# Designing a minibinder for a halobacterial 3-methyladenine DNA glycosylase

The surface this binder covers is a patchwork of helices and loops on 3-methyladenine DNA glycosylase, a DNA repair enzyme from Halobacteria. One part offers small and nonpolar side chains bordered by basic ones. Next to it lie loops with exposed backbone groups, and beyond those, several arginines.

Target sequence: MAEEHDHLRETDLAPLVDEYGELELTPADDLFERFVVSIVNQLISTEAARTIRARLFEQFEVTPDAMLTAEADALREVGLSPQKVEYVKNVAAWFEENDVTRERFTEMSDAAVTRELTDIRGVGDWTAKMVLMFGLGREDVFPVEDLAVRRGMEDLFGELTRAEMRTLAEAWSPYRSIATLYVWQHYVDGNSNVDDIVA

Starting binder, 76 residues: MSKKTYKKLMKYAKKKFGIDEESPDYVLFLLAMDEAVIRAFGEKNPNYKDGDEQEDFELDEKFLKKLAKIYKKLKK

This is the structural model for those sequences.
């Protein structure tokens, strides 16, 4: 019996927990790869992002060293804009310069991690929150910056400002990441795969 | 970009250029789309920073003309 789902059953998300079952947050095996995936996903549709990610991982080793040594034009050819090529290399350099591992973040709050990540050019609040959730498995992240989150919240609760969405989500603490999975699932309909949104 | 907006865009690509997700030029079209989206957000939101948040946008005539121009340039 999962504590996070029992908590959400006591909130206004109870009908979604009943409908979709116990959705689970599944962090990526490799933190750097998750960073790259999040950068690729910026601004474009999940369908377009999936194609670009598949080509990138097929043609390159997605490691900090490999990304730093890869030719910018070759990365462009898999479908990365010049900006995203720069951002991937910035994150790769940061990983190398700081010997980044998950253990770096073990005792850091979500806010402290976010501040550290968003110092990297190309990583803003949305990207940092995707890494928190899907790279580090942080269970209490509410990514209001995400379009699907906002659309799902509006479908569930009506028209809301982002501040009102943040306030409403406080009821889901300390499991706002899990709550977000239900909001995403609702947005894509029960017949769609939420993995397309989060991948 | 929402799934709905992406589907509309792919219908446009099919009608305008004969491109679908199995076409050899699909990745080139995605490059043009990514550039067009970034430029559209920059023009509409001059303080926008990449990676800061996700937004949907309008597939208006101005955007579609820009996209077509970028795609044709890349195809050459």
């Amino acid at each position: 019996m999962a504590e996070e789902h029992d908590h959400l059953r006591e909130t206004d998300l109870a009908p979604l927990v009943d409908e979709y079952g116990e959705l689970e947050l599944t962090p990526a095996d490799d933190l750097f790869e998750r960073f790259v995936v999040s950068i690729v996903n910026q601004l474009i549709s999940t369908e377009a992002a999936r194609t670009i990610r598949a080509r990138l991982f097929e043609q390159f080793e997605v490691t900090p060293d490999a990304m730093l040594t890869a030719e910018a034009d070759a990365l462009r050819e898999v479908g990365l804009s010049p900006q995203k090529v720069e951002y991937v290399k910035n994150v790769a350099a940061w990983f190398e310069e700081n010997d980044v591992t998950r253990e770096r973040f073990t005792e850091m709050s979500d806010a402290a991690v976010t501040r550290e990540l968003t110092d990297i050019r190309g990583v803003g609040d949305w990207t940092a929150k995707m890494v928190l959730m899907f790279g580090l498995g942080r269970e209490d992240v509410f990514p209001v910056e995400d379009l699907a989150v906002r659309r799902g919240m509006e479908d569930l609760f009506g028209e809301l400002t982002r501040a009102e969405m943040r306030t409403l989500a406080e009821a889901w603490s300390p499991y706002r990441s899990i709550a977000t999975l239900y909001v995403w699932q609702h947005y894509v309909d029960g017949n769609s795969n939420v993995d397309d949104i989060v991948a | 970009m929402s799934k709905k907006t992406y589907k509309k865009l792919m219908k446009y690509a099919k009608k305008k250029f004969g491109i679908d997700e199995e076409s050899p030029d699909y990745v080139l079209f995605l490059l043009a789309m990514d550039e067009a989206v970034i430029r559209a957000f920059g023009e509409k939101n001059p303080n926008y920073k990449d990676g800061d948040e996700q937004e949907d946008f309008e597939l208006d005539e101005k955007f579609l003309k820009k996209l077509a121009k970028i795609y044709k340039k890349l195809k050459k």

The binder's second helix lies across target residues L43, I44, A48, T51, I52 and G79, while its N-terminus and first helix meet the stretch from L43 to E47. A long binder loop, including D50 to E55, runs past target W126 and E145 toward R150 and R162.

All structures and outcomes here come from a computer model, not from an assay. In each round, a script makes substitutions in the current lead, the best design so far, and the variant is compared with that lead.

## Round 1: K3R

By the model's reckoning, the K3R variant is as good a binder as the starting design. Binder K3, in the first helix, rests against target E47, and arginine turns that contact into a salt bridge. An exposed ion pair must compete with water, which may be why it brings no clear benefit. The lead keeps K3.

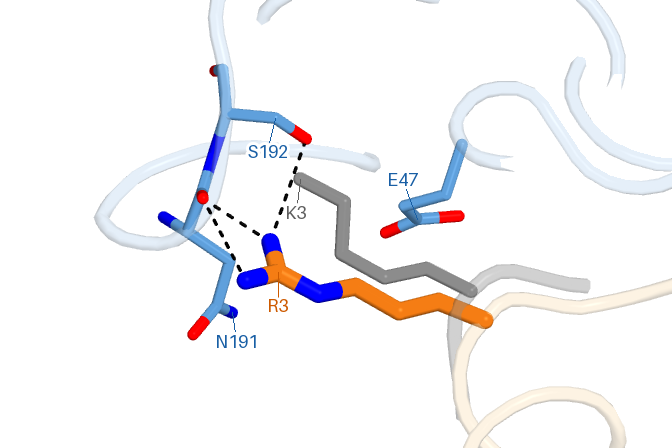
K3R near target E47, N191 and S192, with the old side chain in gray, the new one in orange and target residues in blue. These views use one predicted model apiece and draw its polar contacts as dashes; only those that persist from model to model count as bonds in the text.

## Round 2: D56A

Swapped into the current lead, D56A is not predicted to alter binding. Aspartate at this binder loop position only grazes target L147 and R151, and so does alanine. Elsewhere, binder G51 gains a hydrogen bond to target T127, and binder Y48 leaves target L43. The carboxylate seems to contribute little in this design, and the lead is unchanged.

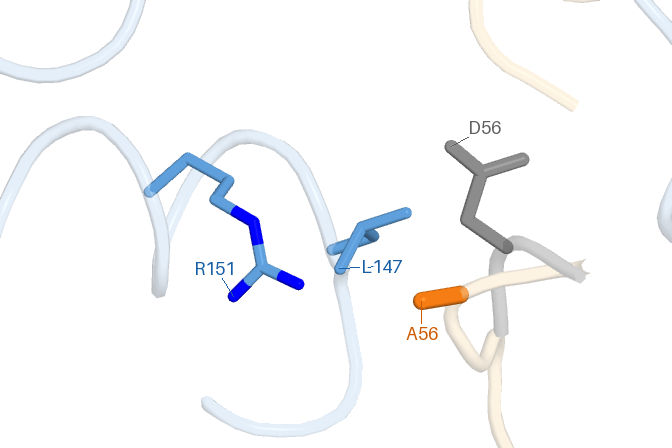
D56A beside target L147 and R151.

## Round 3: E21D

Consider E21D. Relative to the current lead, the predicted affinity is neither raised nor lowered. Position 21 lies in a binder loop and has no lasting contact with the target as either residue. A few contacts shift elsewhere, but shortening a side chain outside the interface, with its charge intact, would be expected to matter little. E21 stays.

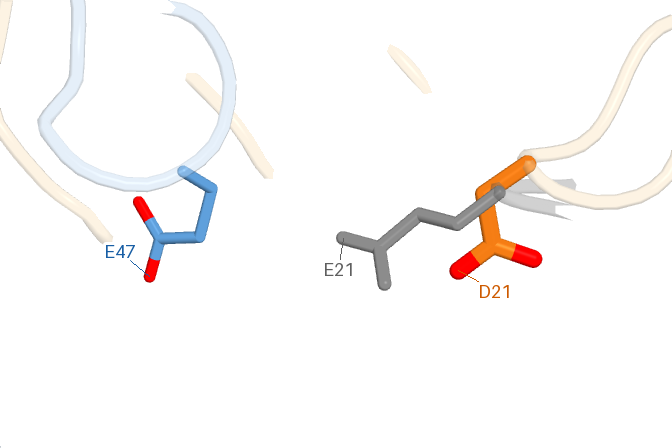
E21D, shown with target E47.

## Round 4: D34S and E55S

The model rates the variant with D34S and E55S a stronger binder than the current lead. Binder D34, in the second helix, packs against target I44, hydrogen-bonds to S81 and forms a salt bridge with K84. Binder E55, in the long loop, pairs with target R150 and R162. Both serines make only glancing contact in their place.

The neighboring binder loop, however, gains contacts: D50 bonds backbone to backbone with target G124, D52 bonds to the backbone of target D125, and Q54 packs against target Q42. Smaller, neutral side chains may let the binder settle more comfortably, though neither substitution can be credited alone. Both are carried forward.

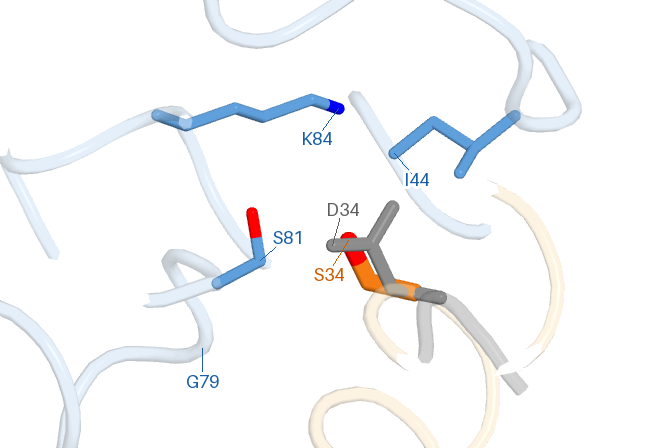
D34S among target I44, G79, S81 and K84.

## Round 5: V37I

Placed in the current lead, V37I leaves predicted binding about the same. Binder V37, in the second helix, packs against target L43, whereas the larger isoleucine only brushes it. Binder F41 also loses its contact with L43, and binder I38 its contact with target Q83. The extra carbon buys no extra packing, and V37 is retained.

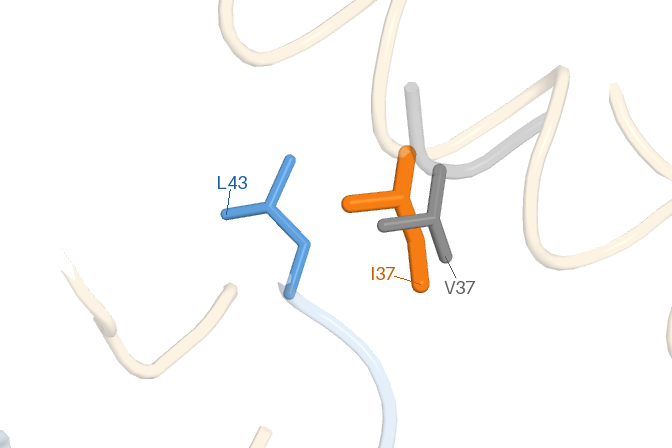
V37I next to target L43.

## Round 6: E53Q

Consider E53Q. Relative to the current lead, the computed affinity is lowered. Binder E53, in the long loop, lies against target E145 and forms a salt bridge with R162. Glutamine has nearly the same shape but no charge. It sits against target W126 and D146 instead, with its backbone bonded to R150.

Its neighbors suffer too: binder D52 loses its backbone bond to target W126, and binder Q54 loses its contacts with target N41 and Q42. The salt bridge plausibly holds this whole stretch in register. The lead keeps E53.

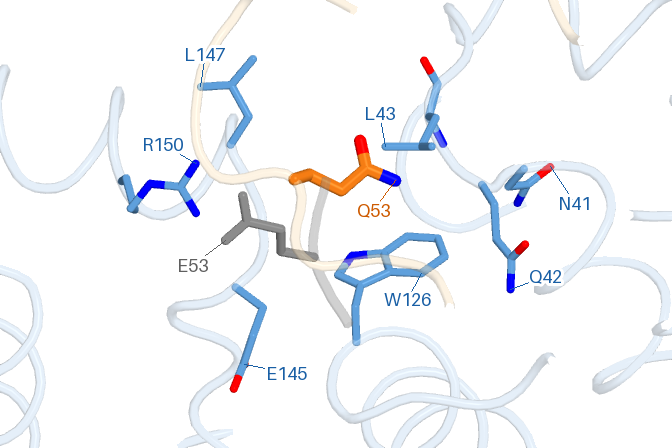
E53Q with nearby target residues including W126, E145, L147 and R150.

## Round 7: L31K

By the model's reckoning, the L31K variant binds about as well as the current lead. Binder L31, in the second helix, packs against target R76 and G79. Lysine keeps both contacts but puts a positive charge near the arginine. Its long, flexible chain may supply similar packing while letting the charge escape toward water. L31 remains for this round.

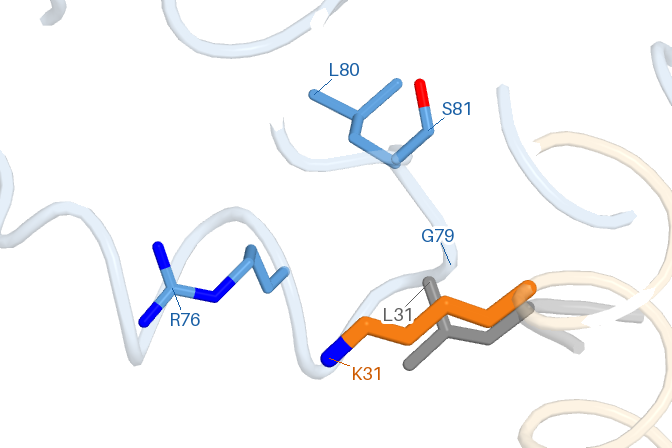
L31K beside target R76, G79, L80 and S81.

## Round 8: D52N

Swapped into the current lead, D52N has no clear effect on modelled binding. Binder D52 hydrogen-bonds to the backbone of target D125, despite their like charges, and its own backbone bonds to that of W126. Asparagine keeps both bonds and removes the charge conflict. The tie suggests that the hydrogen bonding matters more here than the charge. D52 stays.

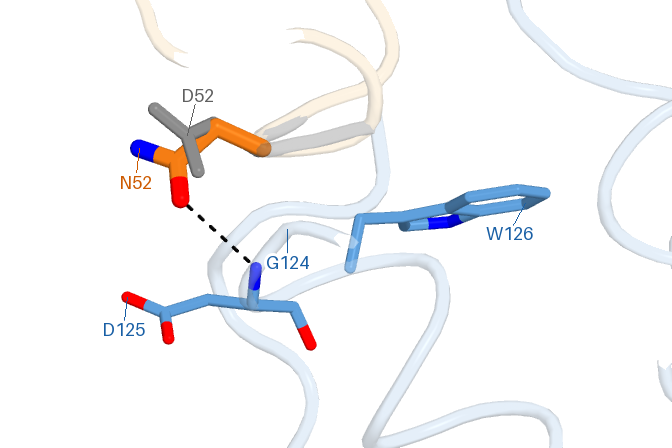
D52N against target G124, D125 and W126.

## Round 9: K49F and Q54D

Consider K49F together with Q54D. Relative to the current lead, the predicted affinity falls sharply. In the lead, binder K49 hydrogen-bonds to the backbone of target T118. Binder Q54 is a hub: its side chain bonds to the backbone of target N41 and L43 and packs against Q42, L43 and W126, while its backbone bonds to E145, L147 and R150.

The model cannot place the variant reliably, so its contacts are unknown. Aspartate is shorter than glutamine and lacks its amide hydrogen donor, and phenylalanine cannot replace lysine's side-chain bond. Either loss could be responsible, and neither substitution is kept.

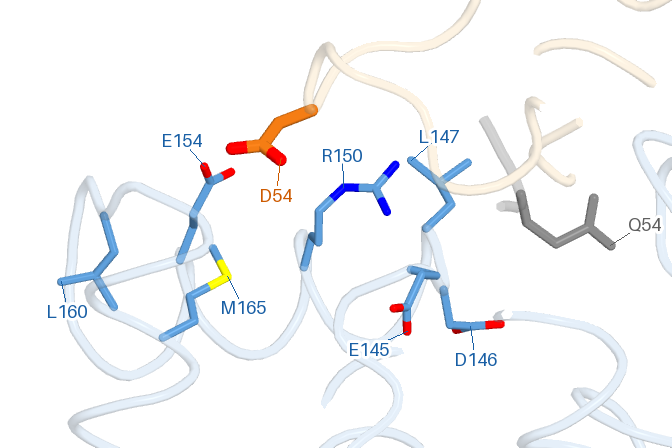
Q54D, with the variant laid onto the earlier design's pose, near target E145, D146, L147 and R150.

## Round 10: L31E

The model judges the L31E variant a much stronger binder than the current lead. Glutamate preserves leucine's packing against target R76 and G79 and adds a salt bridge with R76. In the long loop, binder S55 also gains a hydrogen bond to target R150.

Compare round 7. Leucine, lysine and glutamate all pack against these residues, but only glutamate complements the arginine's charge. That pairing is the likely source of the gain, even though a positive charge here carried no evident penalty. E31 joins the lead.

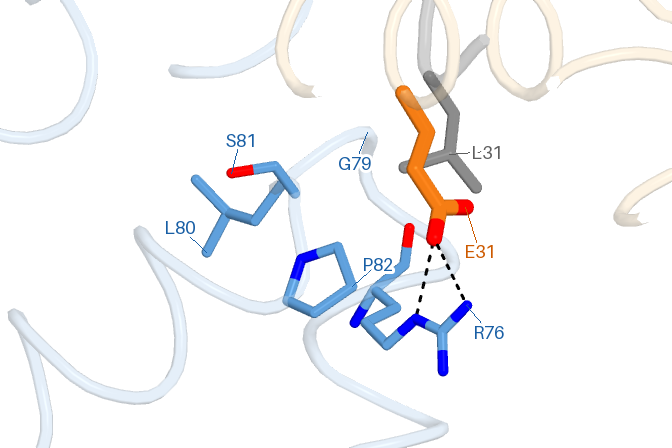
L31E near target R76, G79, L80, S81 and P82.

## Round 11: Y6F

Introduced into the current lead, Y6F boosts predicted binding. Binder Y6, in the first helix, packs against target S45 and E47. Phenylalanine keeps those contacts and also reaches A48, while binder M1 loses contact with S45. The tyrosine hydroxyl has no evident hydrogen-bond partner on the target, so removing it may let the ring sit more snugly against the alanine. F6 is carried forward.

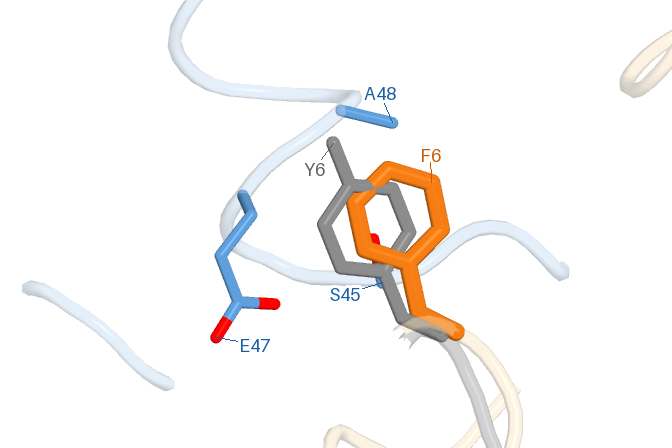
Y6F against target S45, E47 and A48.

## Round 12: E31H and S55M

Consider E31H with S55M. Relative to the current lead, the modelled affinity is greatly lowered. Histidine at binder position 31 still packs against target R76 and G79, and adds a contact with P82 and a bond to the R76 backbone, but the salt bridge is gone. Methionine at binder position 55, like serine, only skims target L43, L147 and R150. Next door, binder Q54 loses its backbone bond to target L147.

Losing the ion pair fits the lesson of round 10, but methionine may also disturb the loop, and the two effects cannot be separated. The lead is unchanged.

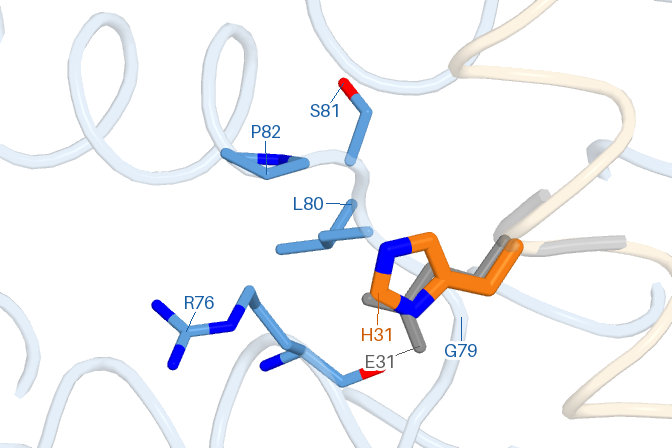
E31H among target R76, G79, L80, S81 and P82.

## Round 13: E31L and F57Y

By the model's reckoning, the variant with E31L and F57Y is a far weaker binder than the current lead. The restored leucine packs against target G79, L80 and S81 and no longer engages R76. In the binder loop, F57 has no steady target contact, and tyrosine just grazes target L43. Binder S34 loses a hydrogen bond it makes to target K84 in the lead, and binder Q54 loses its bond to target L147.

Since E31L reverses the substitution of round 10, it is the likelier cause, although F57Y is never tested alone. Neither is adopted.

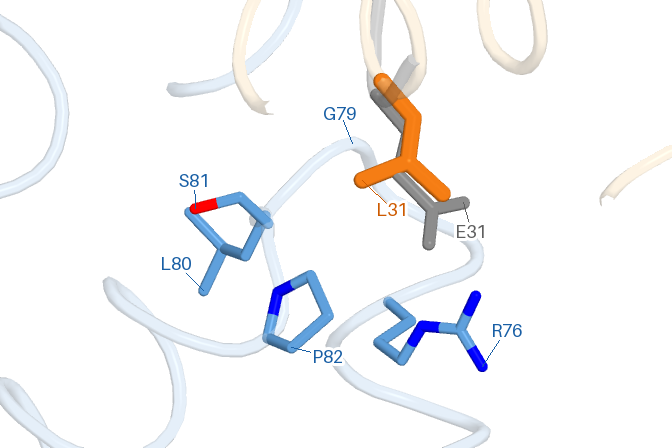
E31L with target R76, G79, L80, S81 and P82.

## Round 14: M33F

Swapped into the current lead, M33F is predicted to impair binding. Binder M33, in the second helix, packs against target I44. Phenylalanine keeps that contact and adds A48, so the contacts alone do not explain the decline. One possibility is that a rigid ring crowds a spot where binder F6 and L30 already meet A48, whereas methionine can bend to fit. M33 stays.

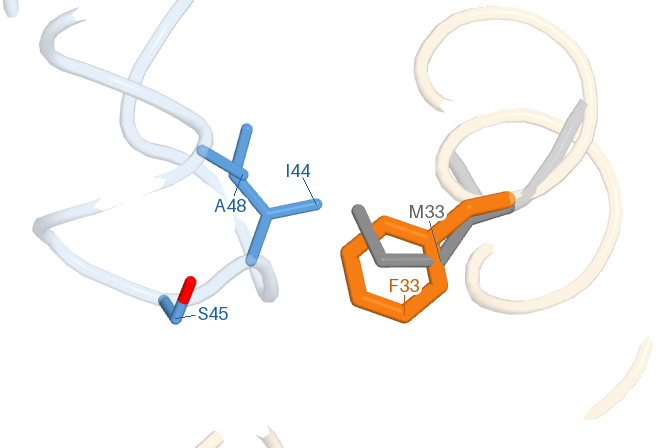
M33F beside target I44, S45 and A48.

## Round 15: S55P

Consider S55P. Relative to the current lead, the predicted affinity is lowered a great deal. Binder S55 lightly touches target L43, L147 and R150, while proline packs against L43. That small change in contacts does not account for so large a drop. Proline restricts the backbone and lacks an amide hydrogen, which may strain the loop right beside binder Q54. The lead keeps S55.

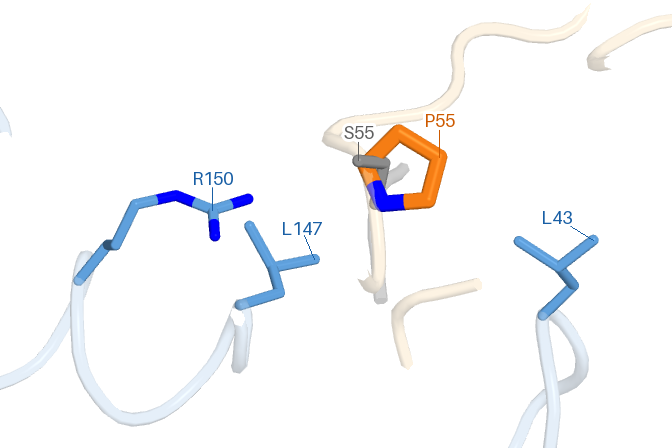
S55P near target L43, L147 and R150.

## The final design

The best design is the lead from round 11, carrying Y6F, L31E, D34S and E55S. It is predicted to bind far better than the starting design, and the model is confident of its interface.

Final sequence: MSKKTFKKLMKYAKKKFGIDEESPDYVLFLEAMSEAVIRAFGEKNPNYKDGDEQSDFELDEKFLKKLAKIYKKLKK

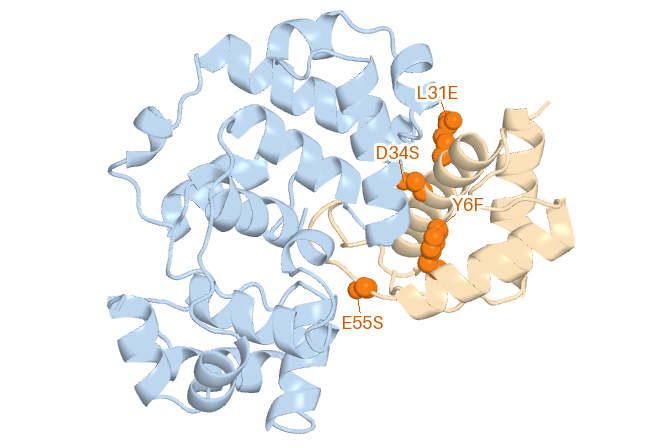
The whole final complex, with the target in pale blue, the binder in pale orange and side chains that differ from the start as orange spheres.

## What this target wants from a binder

Along the binder's helices, the predictions favor nonpolar packing with a well-placed charge at its edge. Binder L30, M33, V37 and F41 cover the patch formed by target L43, I44, A48, T51 and I52. Position 6 does better with phenylalanine than tyrosine, and position 33 with methionine than phenylalanine. The clearest preference is for glutamate at binder position 31, facing target R76.

In the long loop, the predictions favor an acid at binder position 53, paired with target R162, and an undisturbed run of backbone hydrogen bonds from D50 to Q54. Glutamine at 54 appears central, though it is only ever changed together with K49. Serines at 34 and 55 are favored as a pair over the original acids, while the substitutions tried at 3, 21, 37, 52 and 56 make little difference.

The changes to avoid, by these predictions, are removing the charge at binder position 31 or 53, a bulky ring at 33, proline at 55, and the combination of K49F and Q54D.